# Designing a minibinder for a TIGR01244 family phosphatase

The target is a TIGR01244 family phosphatase from Hyphomicrobiales, possibly a single domain of it.

Target sequence: MFFFRGSKPSIRKIDDRCSISGQIGVDDVKAIAEAGFKAIVCSRPDNEQSGQPAFADIAREARKHGLAAAHIPVSGFLTQSQAMRFRETMDAVDGPVLVYCLSGARAASLYSTYRK

Starting binder: MSLEEMFDRMLDELERLVREGDSNLFAFLYYQVADAAIRLGPSDRIRRRLDRIRARARRKFAKDKLVQFVLEGADRPQ

Modelled complex:
Amino acid sequence: MFFFRGSKPSIRKIDDRCSISGQIGVDDVKAIAEAGFKAIVCSRPDNEQSGQPAFADIAREARKHGLAAAHIPVSGFLTQSQAMRFRETMDAVDGPVLVYCLSGARAASLYSTYRK
Amino acid sequence: MSLEEMFDRMLDELERLVREGDSNLFAFLYYQVADAAIRLGPSDRIRRRLDRIRARARRKFAKDKLVQFVLEGADRPQ
């Protein structure tokens, strides 16, 4: 396990395609790539809280490690457009994907619209 | 139209999804209802009804890791 409880985000495996976490940092991206993930999907809008890592910084680091990165920000109700964008993103990636937001709740809701 | 009526209709649907075993649609709808309950603050009656649905879903979907994750996060911010 490359993440320790406490100061690092806990990644919860849902199935072979999806794991969910709360907010990650730029410094977490290398370990995520080394764990075998092929993409990172952020469902958290930028600027929700002071000190929040910007998605662009996560995505830049992801690119350095060969990971795809997508931003599908969700606030409030999940829209059909967001679900369609998520399906397209998941379909474009062959392998496990990490989906995150603040707590993982929005990420779980997105995955519920894709899962078989 | 009232807040209470809106919640009762959503909770009726959640109960149906538990009975039918539709874990994906349950996880999706449950997230929406739980988020609305945090934001809108419905009555204690509605909160207790939601708690009973949560308990039923924990048992019905005990092996579904997505549903269990969603139920564990019911009181968290998004």

All structures and outcomes here are computed predictions, untested by experiment.

## The binder's contacts with target R115 and S103

What does N24G/K65P/P77A do to the interaction with the target?

It is predicted to loosen it greatly. In the starting design, binder N24 on helix 2 hydrogen-bonds to both the side chain and backbone of target R115. K65 on helix 4 rests against target I14, and the backbone of loop residue P77 bonds to target S103. The variant cannot be placed reliably on the target, so its contacts are unknown. The starting design remains the current lead.

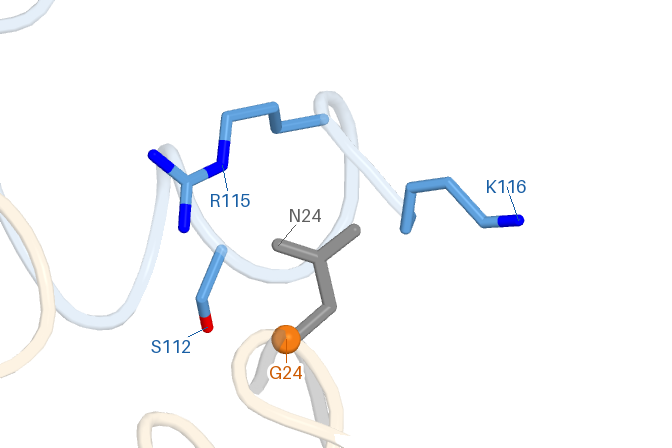
N24G near target S112, R115 and K116, with the old side chain gray, the new one orange and target residues blue. Dashes in these pictures mark polar contacts in a single prediction; the text counts only contacts that most of the models share.

Is V18F/N24A/P77A likely to harm binding?

Yes, the predicted harm is large, and again no trustworthy bound structure emerges. Binder V18, on helix 1, had no lasting contact with the target. Alanine, like glycine, lacks the amide that N24 offers target R115, a plausible common cause. Both trials also include P77A, however, so the two positions cannot be separated.

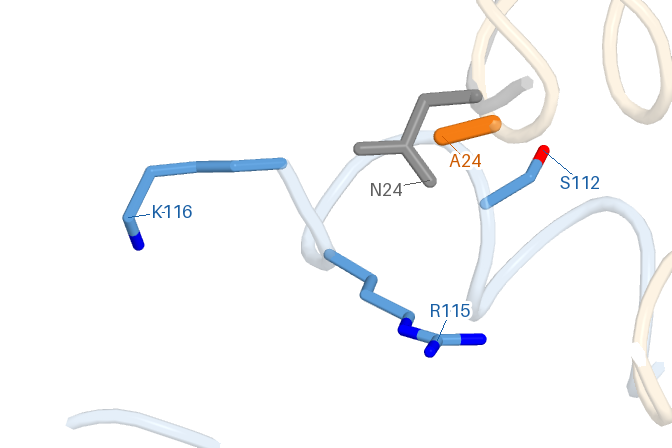
N24A beside target S112, R115 and K116.

## Helix 4 and its partners on helix 2

Is it true that Q32F/K65R/E72K binds about as well as the current lead?

No, it is predicted to bind worse. On helix 2, F32 lies against target F77 as glutamine did, while R65 keeps target I14 and adds a hydrogen bond to the backbone of target K13. But E72K, on helix 4, replaces a salt bridge to target R12 with two neighboring positive charges, a likely penalty. The binder's tail also loses its backbone bonds to target S103.

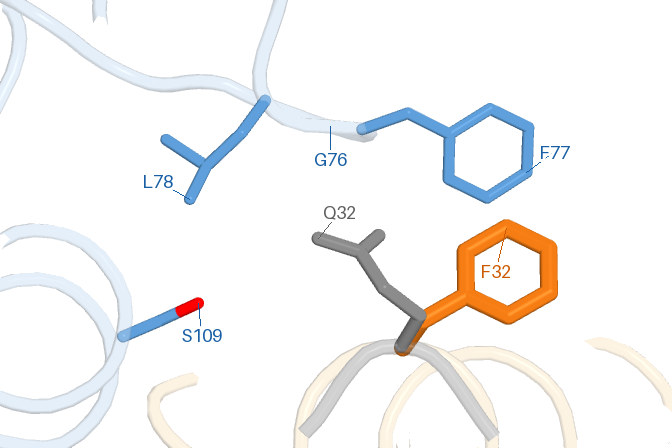
Q32F with target G76, F77, L78 and S109.

How does L3R/G73N affect the interaction?

It tightens the modelled interaction, and the variant becomes the current lead. Position 3, on helix 1, has no regular target contact before or after. On helix 4, N73 just reaches target S103 and A105, where glycine made no steady contact. In the tail, a hydrogen bond from Q78 to target S103 replaces the two backbone bonds, and Q78 stops packing against target R106. These small shifts do not clearly explain the gain.

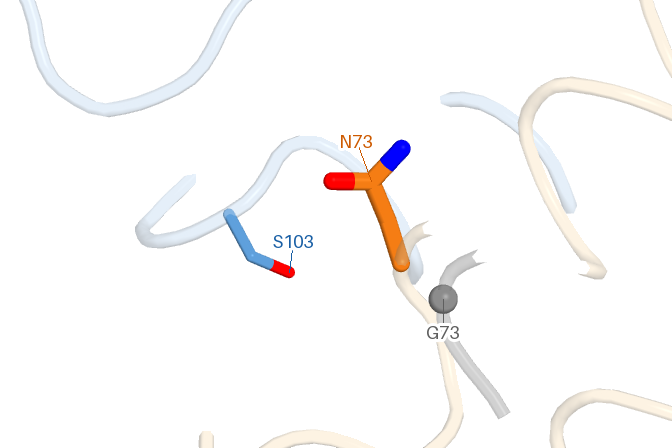
G73N next to target S103.

Is S23I/Q32M/L66V likely to be harmful?

Yes, predicted binding falls sharply. Binder S23, on helix 2, hydrogen-bonded to target R115, which the nonpolar isoleucine only grazes. L66, on helix 4, nestled among target I14, A108, Y111, S112 and R115, and the shorter valine no longer reaches Y111 or S112. M32 keeps the contact with target F77. The lost bond and thinner packing probably outweigh new contacts from binder K65, F69 and V70.

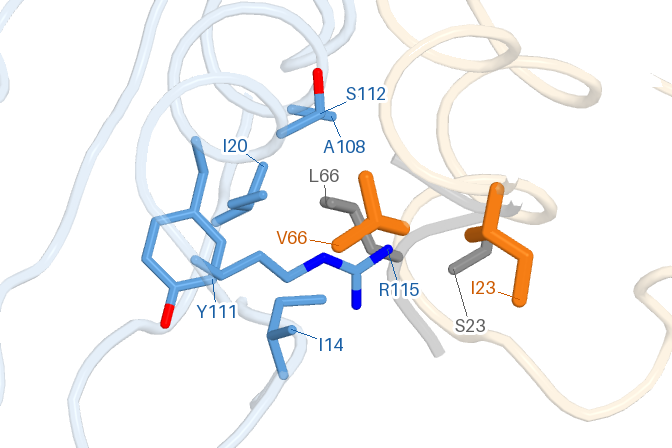
L66V and S23I with target I14, A108, Y111, S112 and R115.

True or false: G41K/K65P/F69V and the current lead bind about equally?

False; the variant is expected to bind better, and it becomes the current lead. Position 41, in a loop, stays clear of the target, and P65 touches target I14 as lysine did. On helix 4, V69 keeps target R12 and A108 but gives up I20 and G104. Meanwhile binder V70 settles against target A108, and N73 against target S103 and A105.

The smaller valine may let the helix sit closer, though no substitution is tested alone. K65P was also in the first trial, so the proline is evidently tolerable in at least some company.

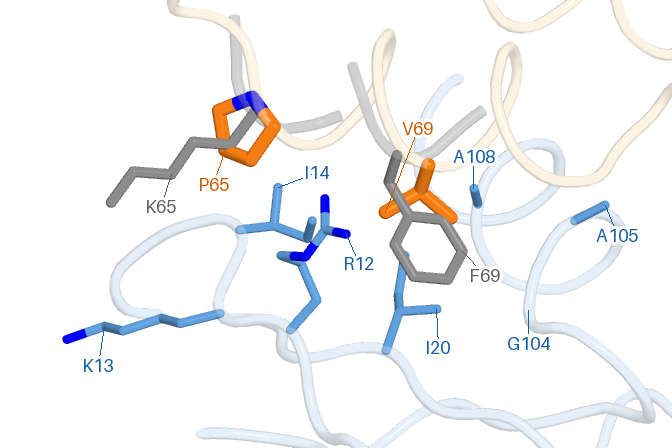
F69V and K65P near target R12, I14, I20, G104 and A108.

## Helix 2, facing target residues G76 to L78

What happens to the interaction with V18L/V33T/D35S?

It is predicted to tighten, and these substitutions join the current lead. Binder positions 18 and 33 have no steady target contact in either form. On helix 2, D35 pressed against target G76, whereas serine only brushes it, and binder Q32 now also packs against target L78. Removing a charge from beside this largely nonpolar loop may help, but the contacts alone do not settle the cause.

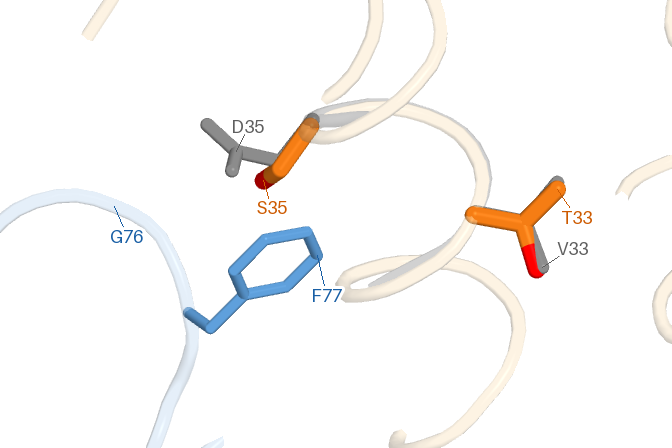
D35S and V33T near target G76 and F77.

Would F28H/R39M/D64T be expected to harm binding?

Yes, the computed loss is large. On helix 2, H28 keeps phenylalanine's contacts with target L78 and T113 and gains a backbone hydrogen bond with target S112, but it is a more polar partner for leucine. M39 loses the contact that arginine made with target F77.

In the loop before helix 4, D64T removes a salt bridge to target R115, and binder S23 and L66 also lose touch with that arginine. Dismantling this cluster probably contributes to the loss.

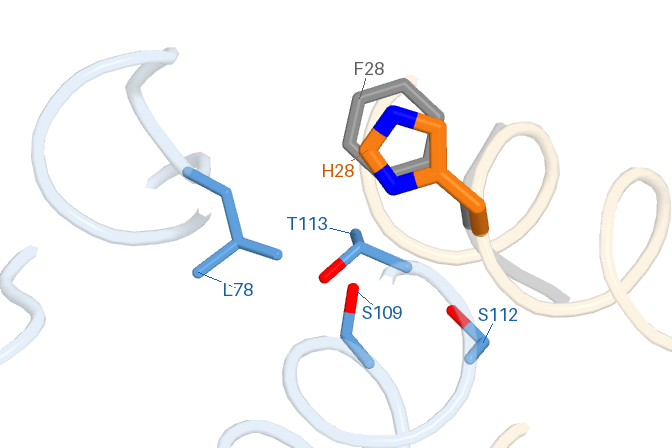
F28H among target L78, S109, S112 and T113.

## Position 69 and the surrounding interface

Do S23Q/N24Q/V69I and the current lead bind about equally?

No, the variant is predicted to bind far worse. Q23 loses serine's hydrogen bond to target R115, although Q24 keeps asparagine's bonds and adds one to the backbone of target S112. I69 retains target R12, G104 and A108 and extends to I20. Extra contacts evidently need not mean a better fit. The longer side chains may displace the helices, or the missing S23 bond may matter most.

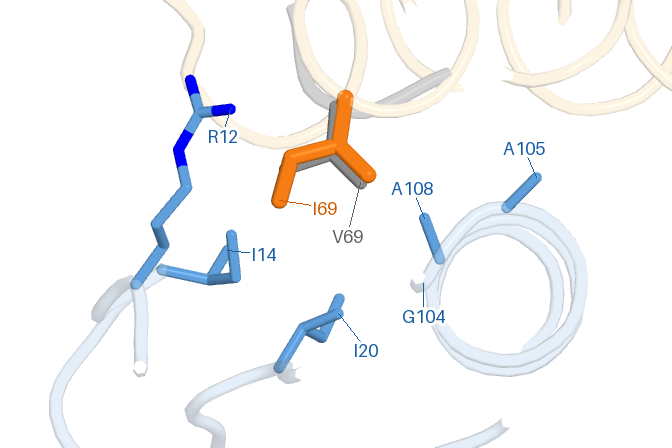
V69I with target R12, I20, G104 and A108.

What does A36G/V69F do to the interaction?

It loosens it, according to the prediction. Binder A36, on helix 2, sat against target F77; glycine scarcely meets the ring and is also a poorer helix former. F69 adds target I20 and S103 to valine's contacts, but binder N73 loses its packing against S103. The bulky ring may be competing with its neighbor for space.

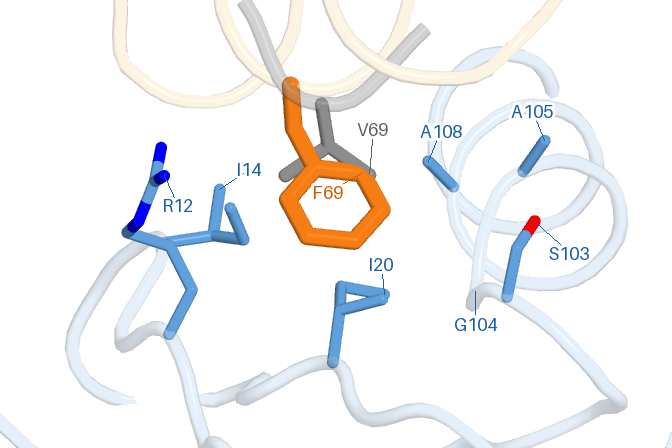
V69F with target R12, I20, S103, G104 and A108.

Is A36L/V69A/E72R likely to hurt?

Yes, binding is predicted to weaken. L36 still meets target F77, but A69 loses target R12 and G104 and only skims A105 and A108. R72 puts a positive charge beside target R12, as lysine did earlier. Binder Y31 and N73 both lose target A105, with Y31 gaining target G76 and L78. Sparse packing and charge repulsion are both plausible causes.

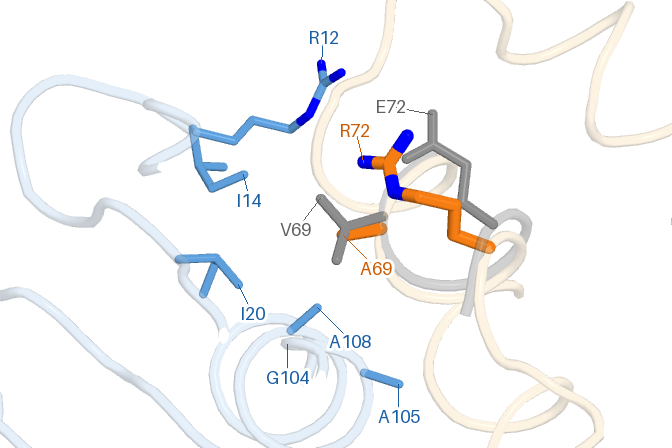
V69A and E72R near target R12, G104, A105 and A108.

Is it true that Q32M/V69A binds about as well as the current lead?

No, its predicted binding is far weaker. In the current lead, Q32 packs against target F77 and L78 and hydrogen-bonds to the L78 backbone. Methionine preserves the packing but cannot replace that bond. A69 keeps only target R12, losing G104 and A108. Since V69A was also in the preceding trial, which lost less, the glutamine's amide may be important, although the accompanying substitutions differ.

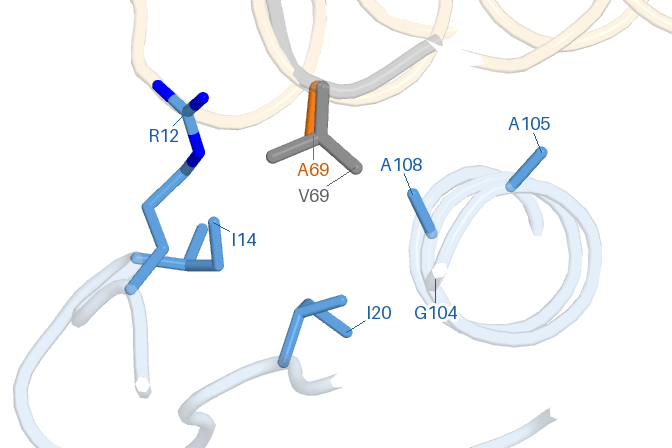
V69A beside target R12, G104 and A108.

## Along helix 4, between target R115 and R12

How does Q32L/L66S/A74G change the interaction?

It is expected to loosen it greatly, with no dependable bound structure from which to read contacts. Leucine at 32 cannot hydrogen-bond to the target L78 backbone, and serine at 66 is small and polar for the pocket by target I14 and Y111. Loop residue A74 had only a glancing contact with target A105, so the other two substitutions seem likelier causes.

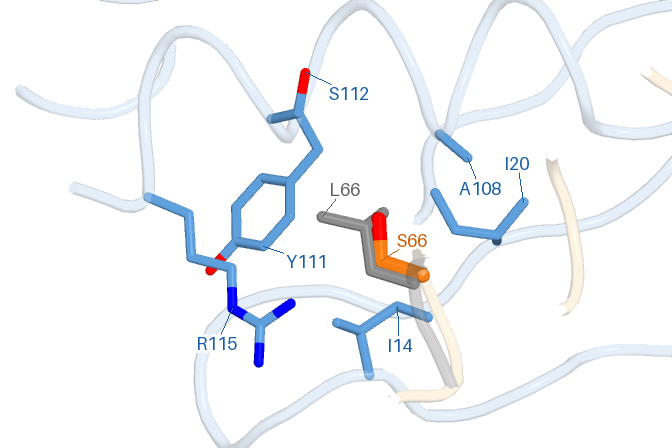
L66S with target I14, A108, Y111, S112 and R115.

Is A36V/E72Y/N73R likely to be harmful to binding?

Yes, a loss is predicted. V36 keeps target F77, and R73 adds a hydrogen bond to the backbone of target S103 while still packing against S103 and A105. But Y72 makes no steady contact, and binder V69 loses target G104. The salt bridge to target R12 disappears here without a like charge replacing it, which suggests that the bridge is valuable in itself.

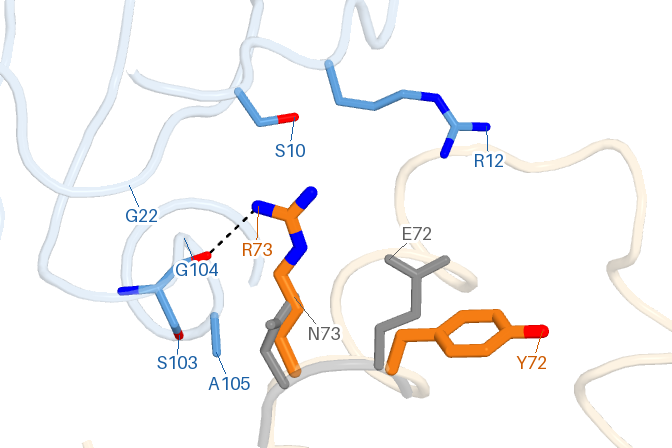
N73R and E72Y near target R12, S103, G104 and A105.

True or false: D22E/V69F matches the current lead?

False; it binds worse in the prediction. Loop position 22 has no lasting target contact with either acid. F69 reaches target I20 and S103 but loses A108. This is the clearest comparison at position 69, and it agrees with the earlier signs that valine fits better than phenylalanine, though an indirect effect of D22E remains possible.

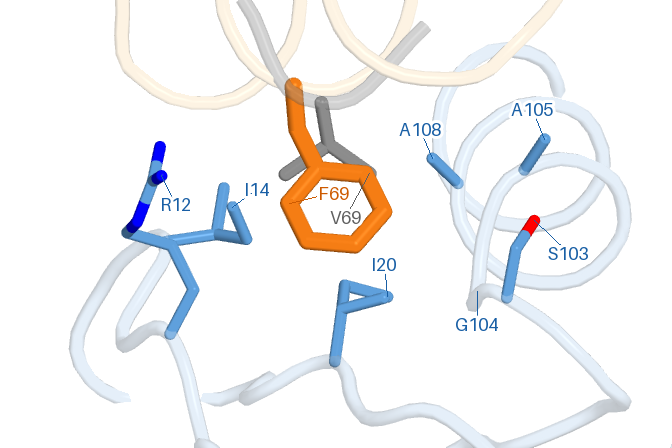
V69F near target R12, I20, S103, G104 and A108.

What does P65D/L66A/Q68M do to the interaction?

It loosens the computed interaction. D65 keeps proline's contact with target R12 but loses I14, and position 68 only grazes R12 either way. A66 retains target I14 alone, giving up A108, Y111, S112 and R115, and binder S23 loses its bond to R115. New contacts from binder Y31, V70 and Q78 apparently do not make up for the emptied pocket.

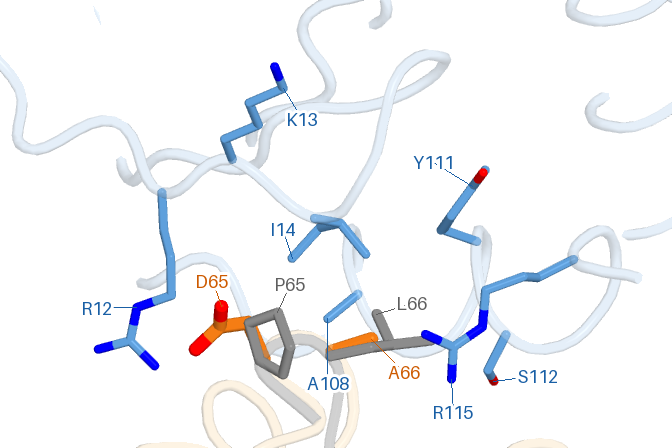
L66A and P65D with target R12, I14, A108, Y111, S112 and R115.

## What this target wants from a binder

The best design comes from the seventh trial and carries L3R/V18L/V33T/D35S/G41K/K65P/F69V/G73N. It is predicted to bind far better than the starting design, with a confidently modelled interface.

Its sequence: MSREEMFDRMLDELERLLREGDSNLFAFLYYQTASAAIRLKPSDRIRRRLDRIRARARRKFAKDPLVQVVLENADRPQ

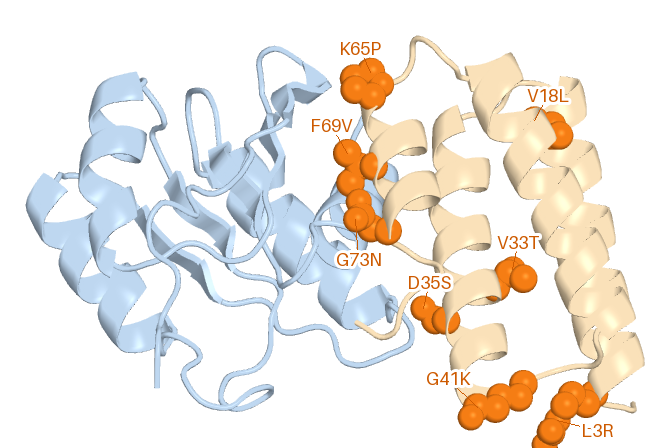
The whole final complex, with the target pale blue, the binder pale orange and side chains that differ from the start as orange spheres.

Because substitutions came in groups, the preferences at single positions are inferences. The predictions favor short polar side chains around target R115, namely binder S23, N24 and D64, and an acid at binder position 72 to pair with target R12.

On helix 4, they favor leucine at 66 to fill the pocket by target I14 and Y111, with P65 alongside. Position 69 appears to suit a mid-sized valine, leaving V70 against target A108 and N73 against target S103 and A105.

On helix 2, the favored design lays aromatic F28 against target L78 and T113, and Y31 against target A105, R106 and S109. Binder A36 and R39 flank target F77, while Q32 both packs against that loop and bonds to its backbone.

The predictions argue against a positive charge at 72, a smaller residue at 66, a larger or smaller one at 69, a nonpolar one at 32, and any weakening of the polar cluster around target R115.